The starting design is a 90-residue minibinder set against a RimI-like ribosomal protein S18 acetylase from Georgenia.

Target: MVVAATEADWQEYRDVRLRALAESPAAFGSTLQRERAFDDAVWRERAGSGRTLLARLRGAPVGLVTTIEEEGRPDERQIVSMWVDPAVRRSGVGRALVLAALRAVRAQGVRRATLFVADGNEAAARFYERLGFTSTGERQPLPSDPGRGEERYAIDV

Starting binder: GLDELLEKFLDVANEYDPDADEELKKLAEEIVEEMKKEGIPVSEEFIEKMKEAIELVKEGKNPDYAFAVIVYEEGGKQIIEMEIFNRDED

Predicted complex (target, then binder):
């Protein structure tokens, strides 16, 4: 089940976010070490921001995704921080998270969603293409490893 | 409550037990009743997805599918959608 996080969910959100950073450190611009040091107020604020969706399986948190507005791009939202626990492969959790993010973008009155796929991550590219995303050709350095690149994909919502 | 009913429907639908269709039918009725009680829209598509899930379980095809519920707000109203994904497309 996929739901929008609230401030009351802050411990669940923190736990799944820290698991994501520990499991896939290269996929994030932040680190486990940095975020483990945050106090409760930071986690409450993040959870209550309305920008993060949580996926639960049998009541346990197994994934998250966040939508943000990029500076200078008020007519679109970027999907970031997408993570699914490896233990729940082929359960539809990743597809459910993305669909829920697209619903959240549309509910904000925005008709375009984007995301970046790291160079060489053909599995992620194929996954998003099956969901209707297409490459824009726009590229930038990968934040976690600026010697590598990433490419923007987009979908109309 | 409604969240518990929805989670139980998903749990039963994802089980590899073809005899679970009768339990799903009961849960579907309880879910619709609780949605009406809470003022949550019960769309034709939501009902069709629950029926499709029940039929897939009855036919023993549910191992080939993943079932999900998405809960969100639009215009101050809570919306609940069900999605069915073919695992072969992953």
């Amino acid at each position: 089940m996929v739901v929008a996080a609230t401030e009351a969910d802050w411990q669940e959100y923190r736990d799944v976010r820290l698991r994501a950073l520990a499991e896939s450190p290269a996929a994030f611009g932040s680190t486990l070490q940095r975020e483990r040091a945050f106090d409760d107020a930071v986690w409450r604020e993040r959870a209550g921001s309305g920008r993060t969706l949580l996926a639960r399986l049998r009541g346990a948190p197994v994934g998250l995704v966040t939508t943000i507005e990029e500076e200078g791009r008020p007519d679109e939202r970027q999907i970031v921080s997408m993570w699914v626990d490896p233990a729940v492969r082929r359960s539809g959790v990743g597809r459910a998270l993305v669909l829920a993010a697209l619903r959240a973008v549309r509910a904000q009155g925005v008709r375009r969603a984007t995301l970046f796929v790291a160079d060489g991550n053909e599995a992620a590219a194929r996954f998003y293409e099956r969901l209707g995303f297409t490459s824009t050709g726009e590229r930038q350095p990968l934040p976690s490893d600026p010697g590598r690149g990433e490419e923007r994909y987009a979908i109309d919502v | 409550g409604l969240d518990e009913l929805l989670e139980k429907f998903l749990d039963v639908a994802n089980e590899y037990d073809p005899d679970a269709d009768e339990e799903l039918k009961k849960l579907a009725e309880e879910i619709v009743e609780e949605m009406k009680k809470e003022g949550i829209p019960v769309s034709e598509e939501f009902i069709e997805k629950m029926k499709e899930a029940i039929e897939l379980v009855k036919e023993g095809k549910n191992p080939d599918y993943a079932f999900a519920v998405i809960v969100y707000e639009e215009g101050g109203k809570q919306i609940i959608e069900m999605e069915i994904f073919n695992r072969d497309e992953d």

The binder's first strand pairs with the target's opening strand, Val69 and Val71 making backbone hydrogen bonds to target Val2. Its second strand lies along the target helix bearing Arg95, Leu99 and Arg103, its first helix covers target Met1, and its tail reaches target Arg95. Nobody has measured binding here: all structures and outcomes come from a prediction model. Each mutant carries swaps in the binder and is compared with the baseline, the best design so far.

## Mutant 1: D90L

Q: Asp90, at the tip of the binder's tail, forms a salt bridge with target Arg95. Does D90L make the association less stable?

A: Yes, it is predicted to be far less stable. Leucine rests on target Gly92 and Arg95 without pairing charges. Binder Ala66, Phe85 and Asn86 also lose contacts, so the cost may reflect a wider shift in fit.

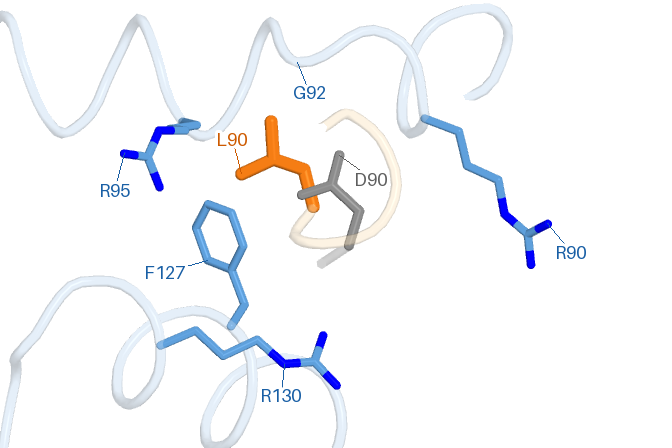
D90L near target Arg90, Gly92 and Arg95, with the old side chain gray, the new one orange and target residues blue. The close-ups each come from a single predicted structure, whose polar contacts are dashed; the text follows the consensus of the predictions, so the two can differ.

## Mutant 2: E74D/F85M

Q: On the binder's strands, Glu74 grazes target Ala107 and Phe85 covers target Gly92, Arg95 and Ala96. Is there any binding benefit from E74D/F85M?

A: None, the pair is a predicted liability. Asp74 settles against Ala107, and Met85 keeps the ring's partners. A flexible chain may cover them less well, but neither swap can be blamed separately.

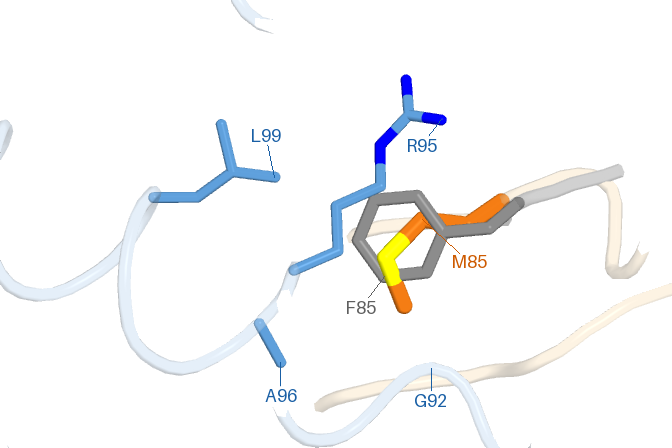
F85M beside target Gly92, Arg95, Ala96 and Leu99.

## Mutant 3: D3Y

Q: Asp3, in the binder's first helix, lies against target Met1. Should I expect D3Y to leave binding intact, or change it?

A: Expect a change for the better. Tyrosine touches the same residue, and an aromatic ring probably suits methionine's greasy side chain better than a carboxylate does. This becomes the baseline.

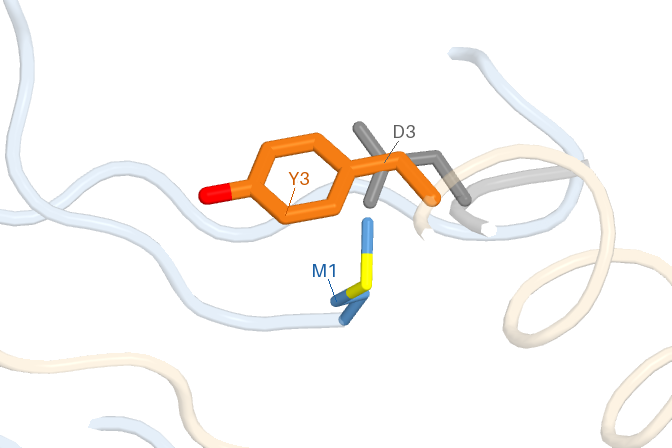
D3Y next to target Met1.

## Mutant 4: A68F

Q: Ala68, on the binder's first strand, only brushes target Ala96. Does A68F destabilize the complex?

A: No, predicted stability is about the same. The ring reaches target Leu57, Gly92, Val93 and Ala96, while binder Val71 loses touch with target Met1, perhaps offsetting the gain. The swap is not kept.

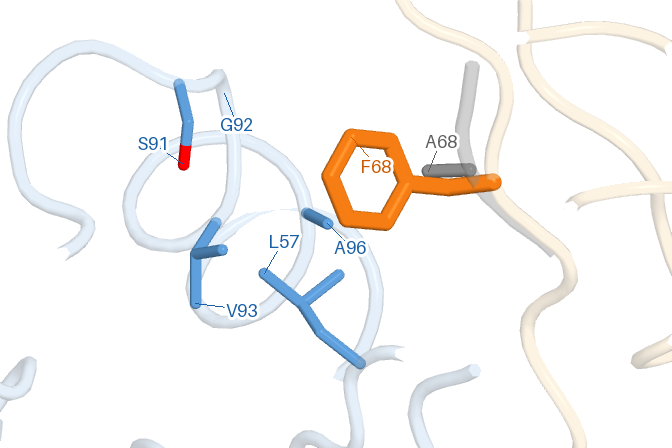
A68F among target Leu57, Gly92, Val93 and Ala96.

## Mutant 5: E73P

Q: Glu73, further along that strand, hardly meets target Ala107. Does E73P bring any binding benefit?

A: No benefit and no harm are predicted, and the baseline stays. Proline only skims target Ala4 and Ala107, so this position seems peripheral.

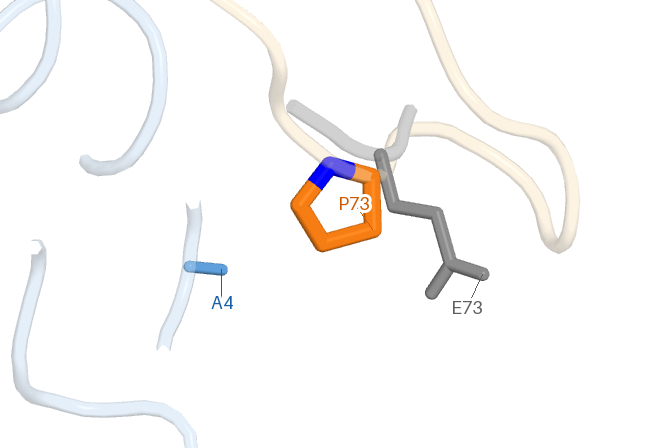
E73P near target Ala4.

## Mutant 6: L10Y

Q: Leu10, in the binder's first helix, rests on target Met1. Should I expect L10Y to preserve binding or alter it?

A: Expect a change for the worse. Tyrosine leaves Met1 and only grazes target Leu57, and binder Leu6 loses Met1 too. The larger ring may disturb how the helix sits.

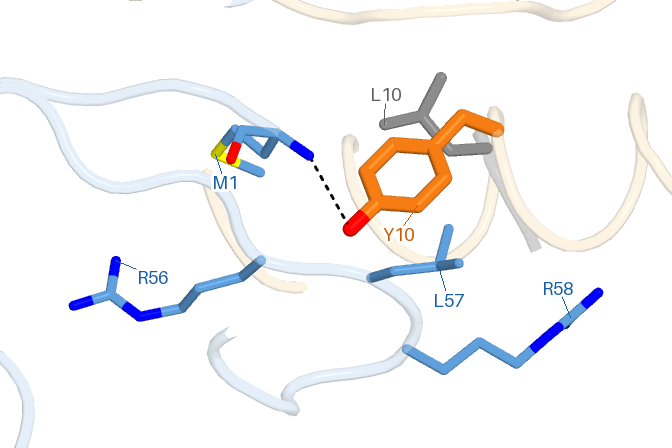
L10Y with target Met1, Arg56, Leu57 and Arg58.

## Mutant 7: F85E

Q: Phe85, on the binder's second strand, spans target Gly92, Arg95 and Ala96. Does F85E make the association less stable?

A: Yes, much less stable in the model. Glutamate touches only Arg95, and binder Glu89 loses its salt bridge to that arginine. Despite the positive charge nearby, this patch appears to need a broad nonpolar cover.

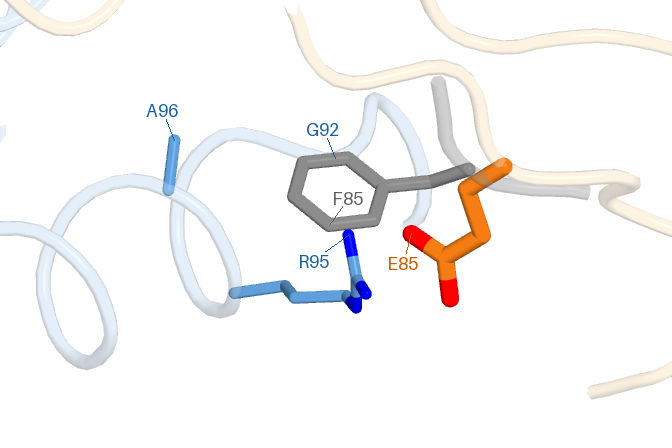
F85E beside target Gly92, Arg95 and Ala96.

## Mutant 8: Y72E

Q: Tyr72, on the binder's first strand, leans on target Arg103 and hydrogen-bonds to target Arg106. Is there a binding benefit from Y72E?

A: None, it is a large predicted liability. Glutamate still touches Arg103 but forms no salt bridge, and binder Ile70 loses target Leu99. The ring's flat surface probably serves the arginine better than an unpaired charge.

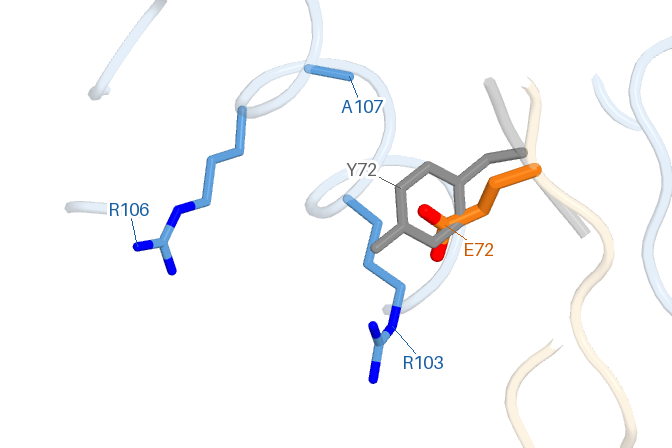
Y72E facing target Arg103, Arg106 and Ala107.

## Mutant 9: E81H

Q: Glu81, on the binder's second strand, makes a salt bridge with target Arg103. Should I expect E81H to leave binding as it is?

A: No, expect it to weaken. Histidine touches and hydrogen-bonds to Arg103, but being mostly neutral, it probably cannot replace the charge pairing.

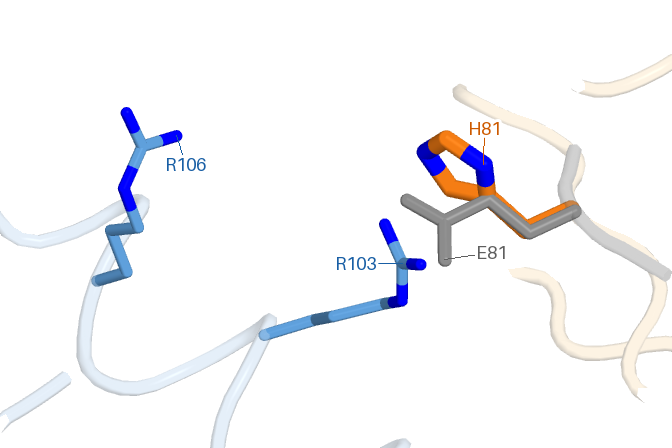
E81H near target Arg103 and Arg106.

## Mutant 10: N14S/D90L

Q: Asn14, in the binder's first helix, has no lasting target contact. Binder Asp90 now touches target Arg90, hydrogen-bonds to the target Gly92 backbone and pairs with target Arg95. Does N14S/D90L destabilize the complex?

A: No, the association is predicted to become more stable, and both swaps enter the baseline. Leu90 lies against all those partners, Ser14 stays clear of the target, and binder Tyr3 gains target Val3. D90L fared badly in the starting design, so Ser14, Tyr3 or both may change its effect. The contacts do not settle which.

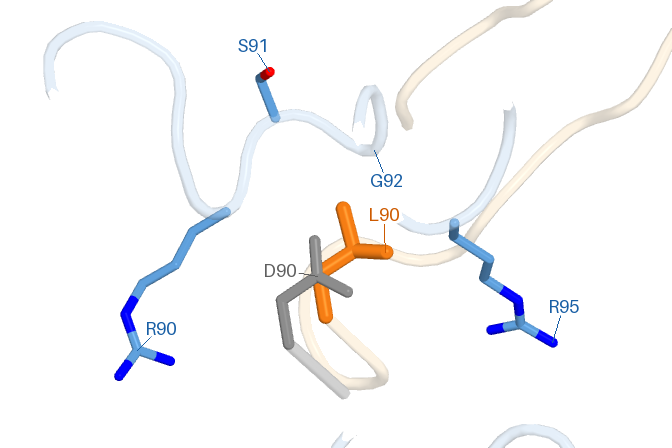
D90L among target Arg90, Ser91, Gly92 and Arg95.

## Mutant 11: E83D

Q: Glu83, on the binder's second strand, lightly touches target Leu99 and Arg103. Any binding benefit from E83D?

A: None, predicted binding suffers heavily. Aspartate forms a salt bridge with target Arg95 instead. The shorter chain may lack the reach for Leu99 and Arg103, though such light contacts hardly explain so large a loss.

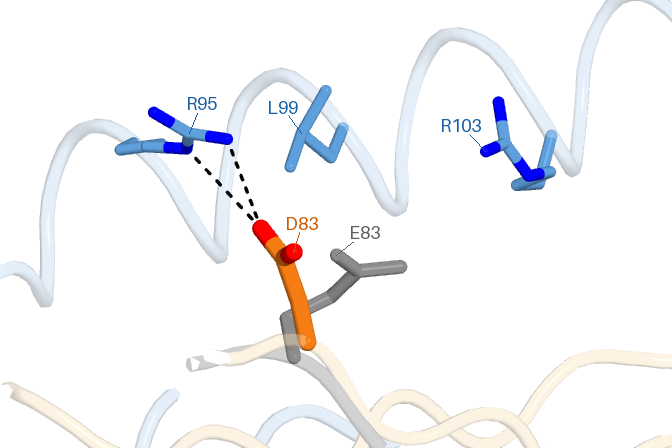
E83D with target Arg95, Leu99 and Arg103.

## Mutant 12: E81Y

Q: Binder Glu81 still pairs with target Arg103. Should I expect E81Y to leave binding intact, or change it?

A: Expect a large change for the worse. Tyrosine lies against Arg103, and binder Glu45 picks up a salt bridge to it without rescuing the design. As with histidine, the likely problem is losing the negative charge at position 81.

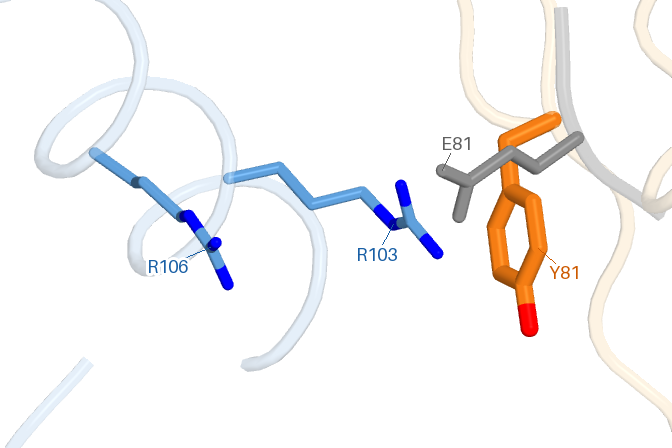
E81Y near target Arg103 and Arg106.

## Mutant 13: I70V

Q: Ile70, on the binder's first strand, contacts target Leu99 and Ala100. Does I70V make the association less stable?

A: Yes, the model finds it less stable. Valine, a carbon shorter, keeps Ala100 but loses Leu99, probably fitting this nonpolar patch less snugly.

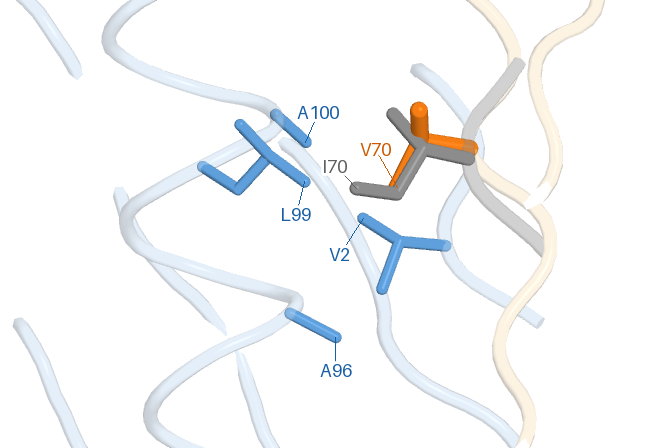
I70V with target Val2, Ala96, Leu99 and Ala100.

## Mutant 14: D11E

Q: Asp11, in the binder's first helix, rests against target Arg58. Is there any binding benefit from D11E?

A: The prediction shows neither benefit nor harm, so Asp11 stays. Glutamate makes a salt bridge with Arg58, but water may compete for a pairing at the interface's edge.

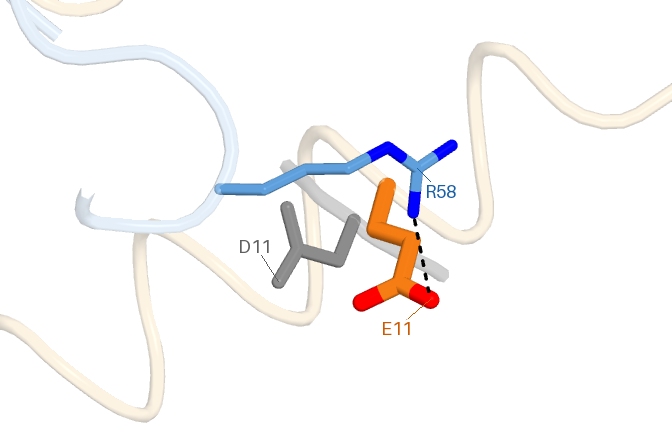
D11E next to target Arg58.

## Mutant 15: Y3D

Q: Binder Tyr3 now lies on target Met1 and Val3. Should I expect Y3D to leave binding unchanged?

A: No, expect it to be far weaker. Aspartate keeps Met1 but loses Val3. This reversal supports the idea that an aromatic ring suits this nonpolar surface better than a small acid.

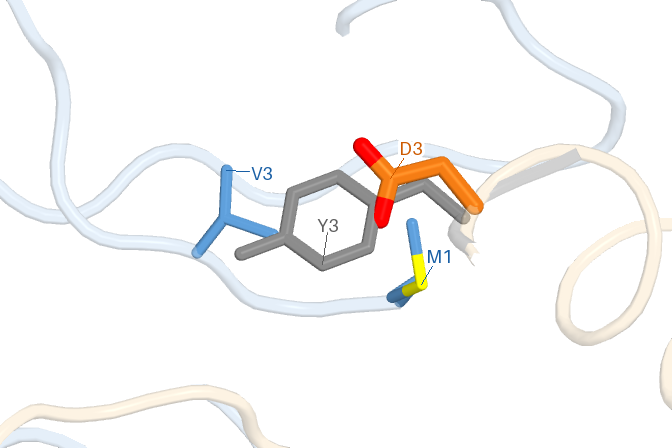
Y3D beside target Met1 and Val3.

## Mutant 16: A68F

Q: Binder Ala68 still only brushes target Ala96. On the present baseline, does A68F make the association less stable?

A: No, predicted stability rises, and this becomes the baseline. The ring again meets target Leu57, Gly92, Val93 and Ala96, probably filling space that alanine leaves empty. The swap was neutral before N14S/D90L, so its value seems to depend on the rest of the binder.

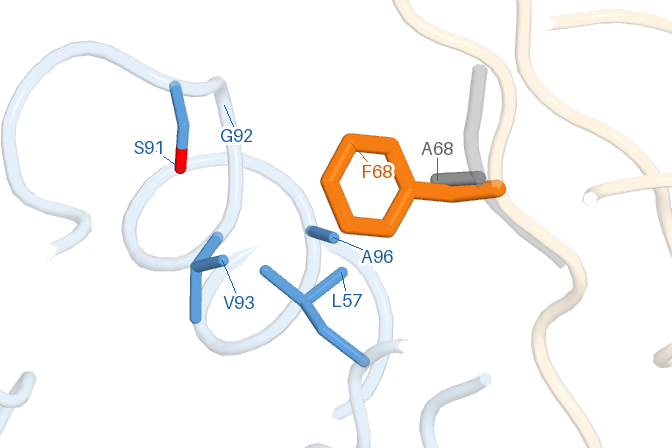
A68F among target Leu57, Ser91, Gly92, Val93 and Ala96.

## Mutant 17: L10Q/I70L

Q: Binder Leu10 now just grazes target Met1, and binder Ile70 sits on target Ala100. Does L10Q/I70L offer a binding benefit?

A: No, it is a predicted liability. Gln10 hydrogen-bonds to the Met1 backbone and Leu70 spreads over target Val2, Ala96, Leu99 and Ala100, while binder Phe85 loses target Gly92. The added contacts do not explain the decline, and either swap could be responsible.

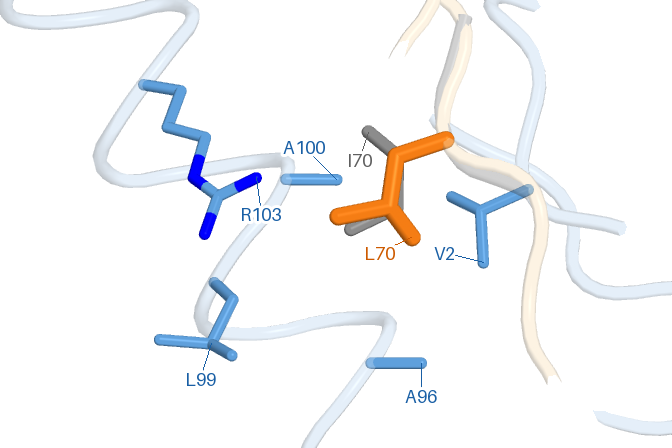
I70L with target Val2, Ala96, Leu99, Ala100 and Arg103.

## Mutant 18: F68L

Q: Binder Phe68 nestles among target Leu57, Gly92, Val93 and Ala96. Should I expect F68L to leave binding intact, or change it?

A: Expect it to become much worse. Leucine keeps Gly92 and Ala96 but misses Leu57 and Val93, and binder Glu81, Glu83 and Phe85 each lose some packing. A partial fit here may unsettle the neighboring strand.

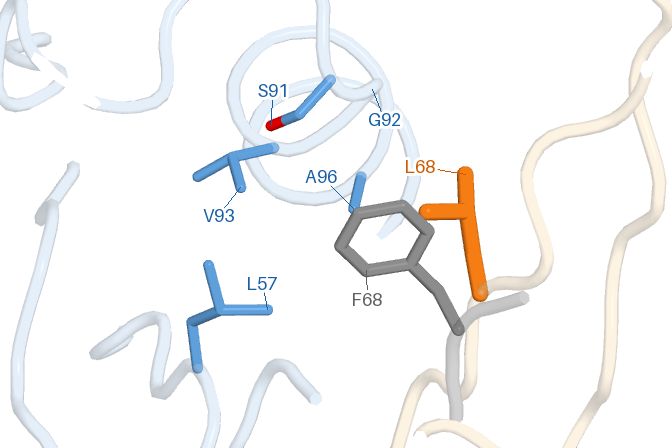
F68L among target Leu57, Gly92, Val93 and Ala96.

## What this target wants

The best design is mutant 16, which carries D3Y/N14S/A68F/D90L. It is predicted to bind far better than the start, with a confidently modelled interface.

Final binder: GLYELLEKFLDVASEYDPDADEELKKLAEEIVEEMKKEGIPVSEEFIEKMKEAIELVKEGKNPDYAFFVIVYEEGGKQIIEMEIFNRDEL

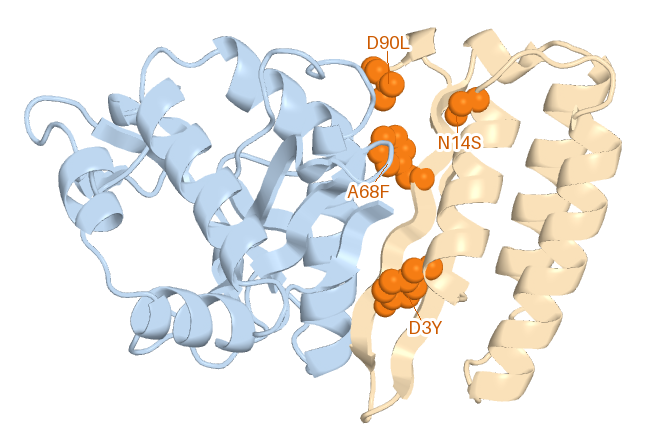
The final complex, with the target pale blue, the binder pale orange and side chains that differ from the start as orange spheres.

The predictions favor a binder that pairs Val69 and Val71 with the target's Val2 backbone and covers the nearby nonpolar surfaces. Aromatic rings do much of that work: Tyr3 on target Met1, Tyr72 on target Arg103 and Ala107, and Phe85 along the target helix from Gly92 to Leu99. Phe68, reaching target Leu57 and Val93, helps once the other swaps are present. Isoleucine is preferred at binder position 70, and glutamate at 81 and 83, both of which pair with target Arg103 in the final design. Leu90 is favored only alongside Ser14 and Tyr3, while binder positions 11 and 73 tolerate the swaps tried.

The predictions argue against acids at binder positions 3, 72 and 85, smaller side chains in place of Phe68, Ile70 or Glu83, tyrosine at 10, and removing the charge at 81. An extra salt bridge or contact does not by itself promise better predicted binding, and a swap's effect can change as the rest of the binder changes.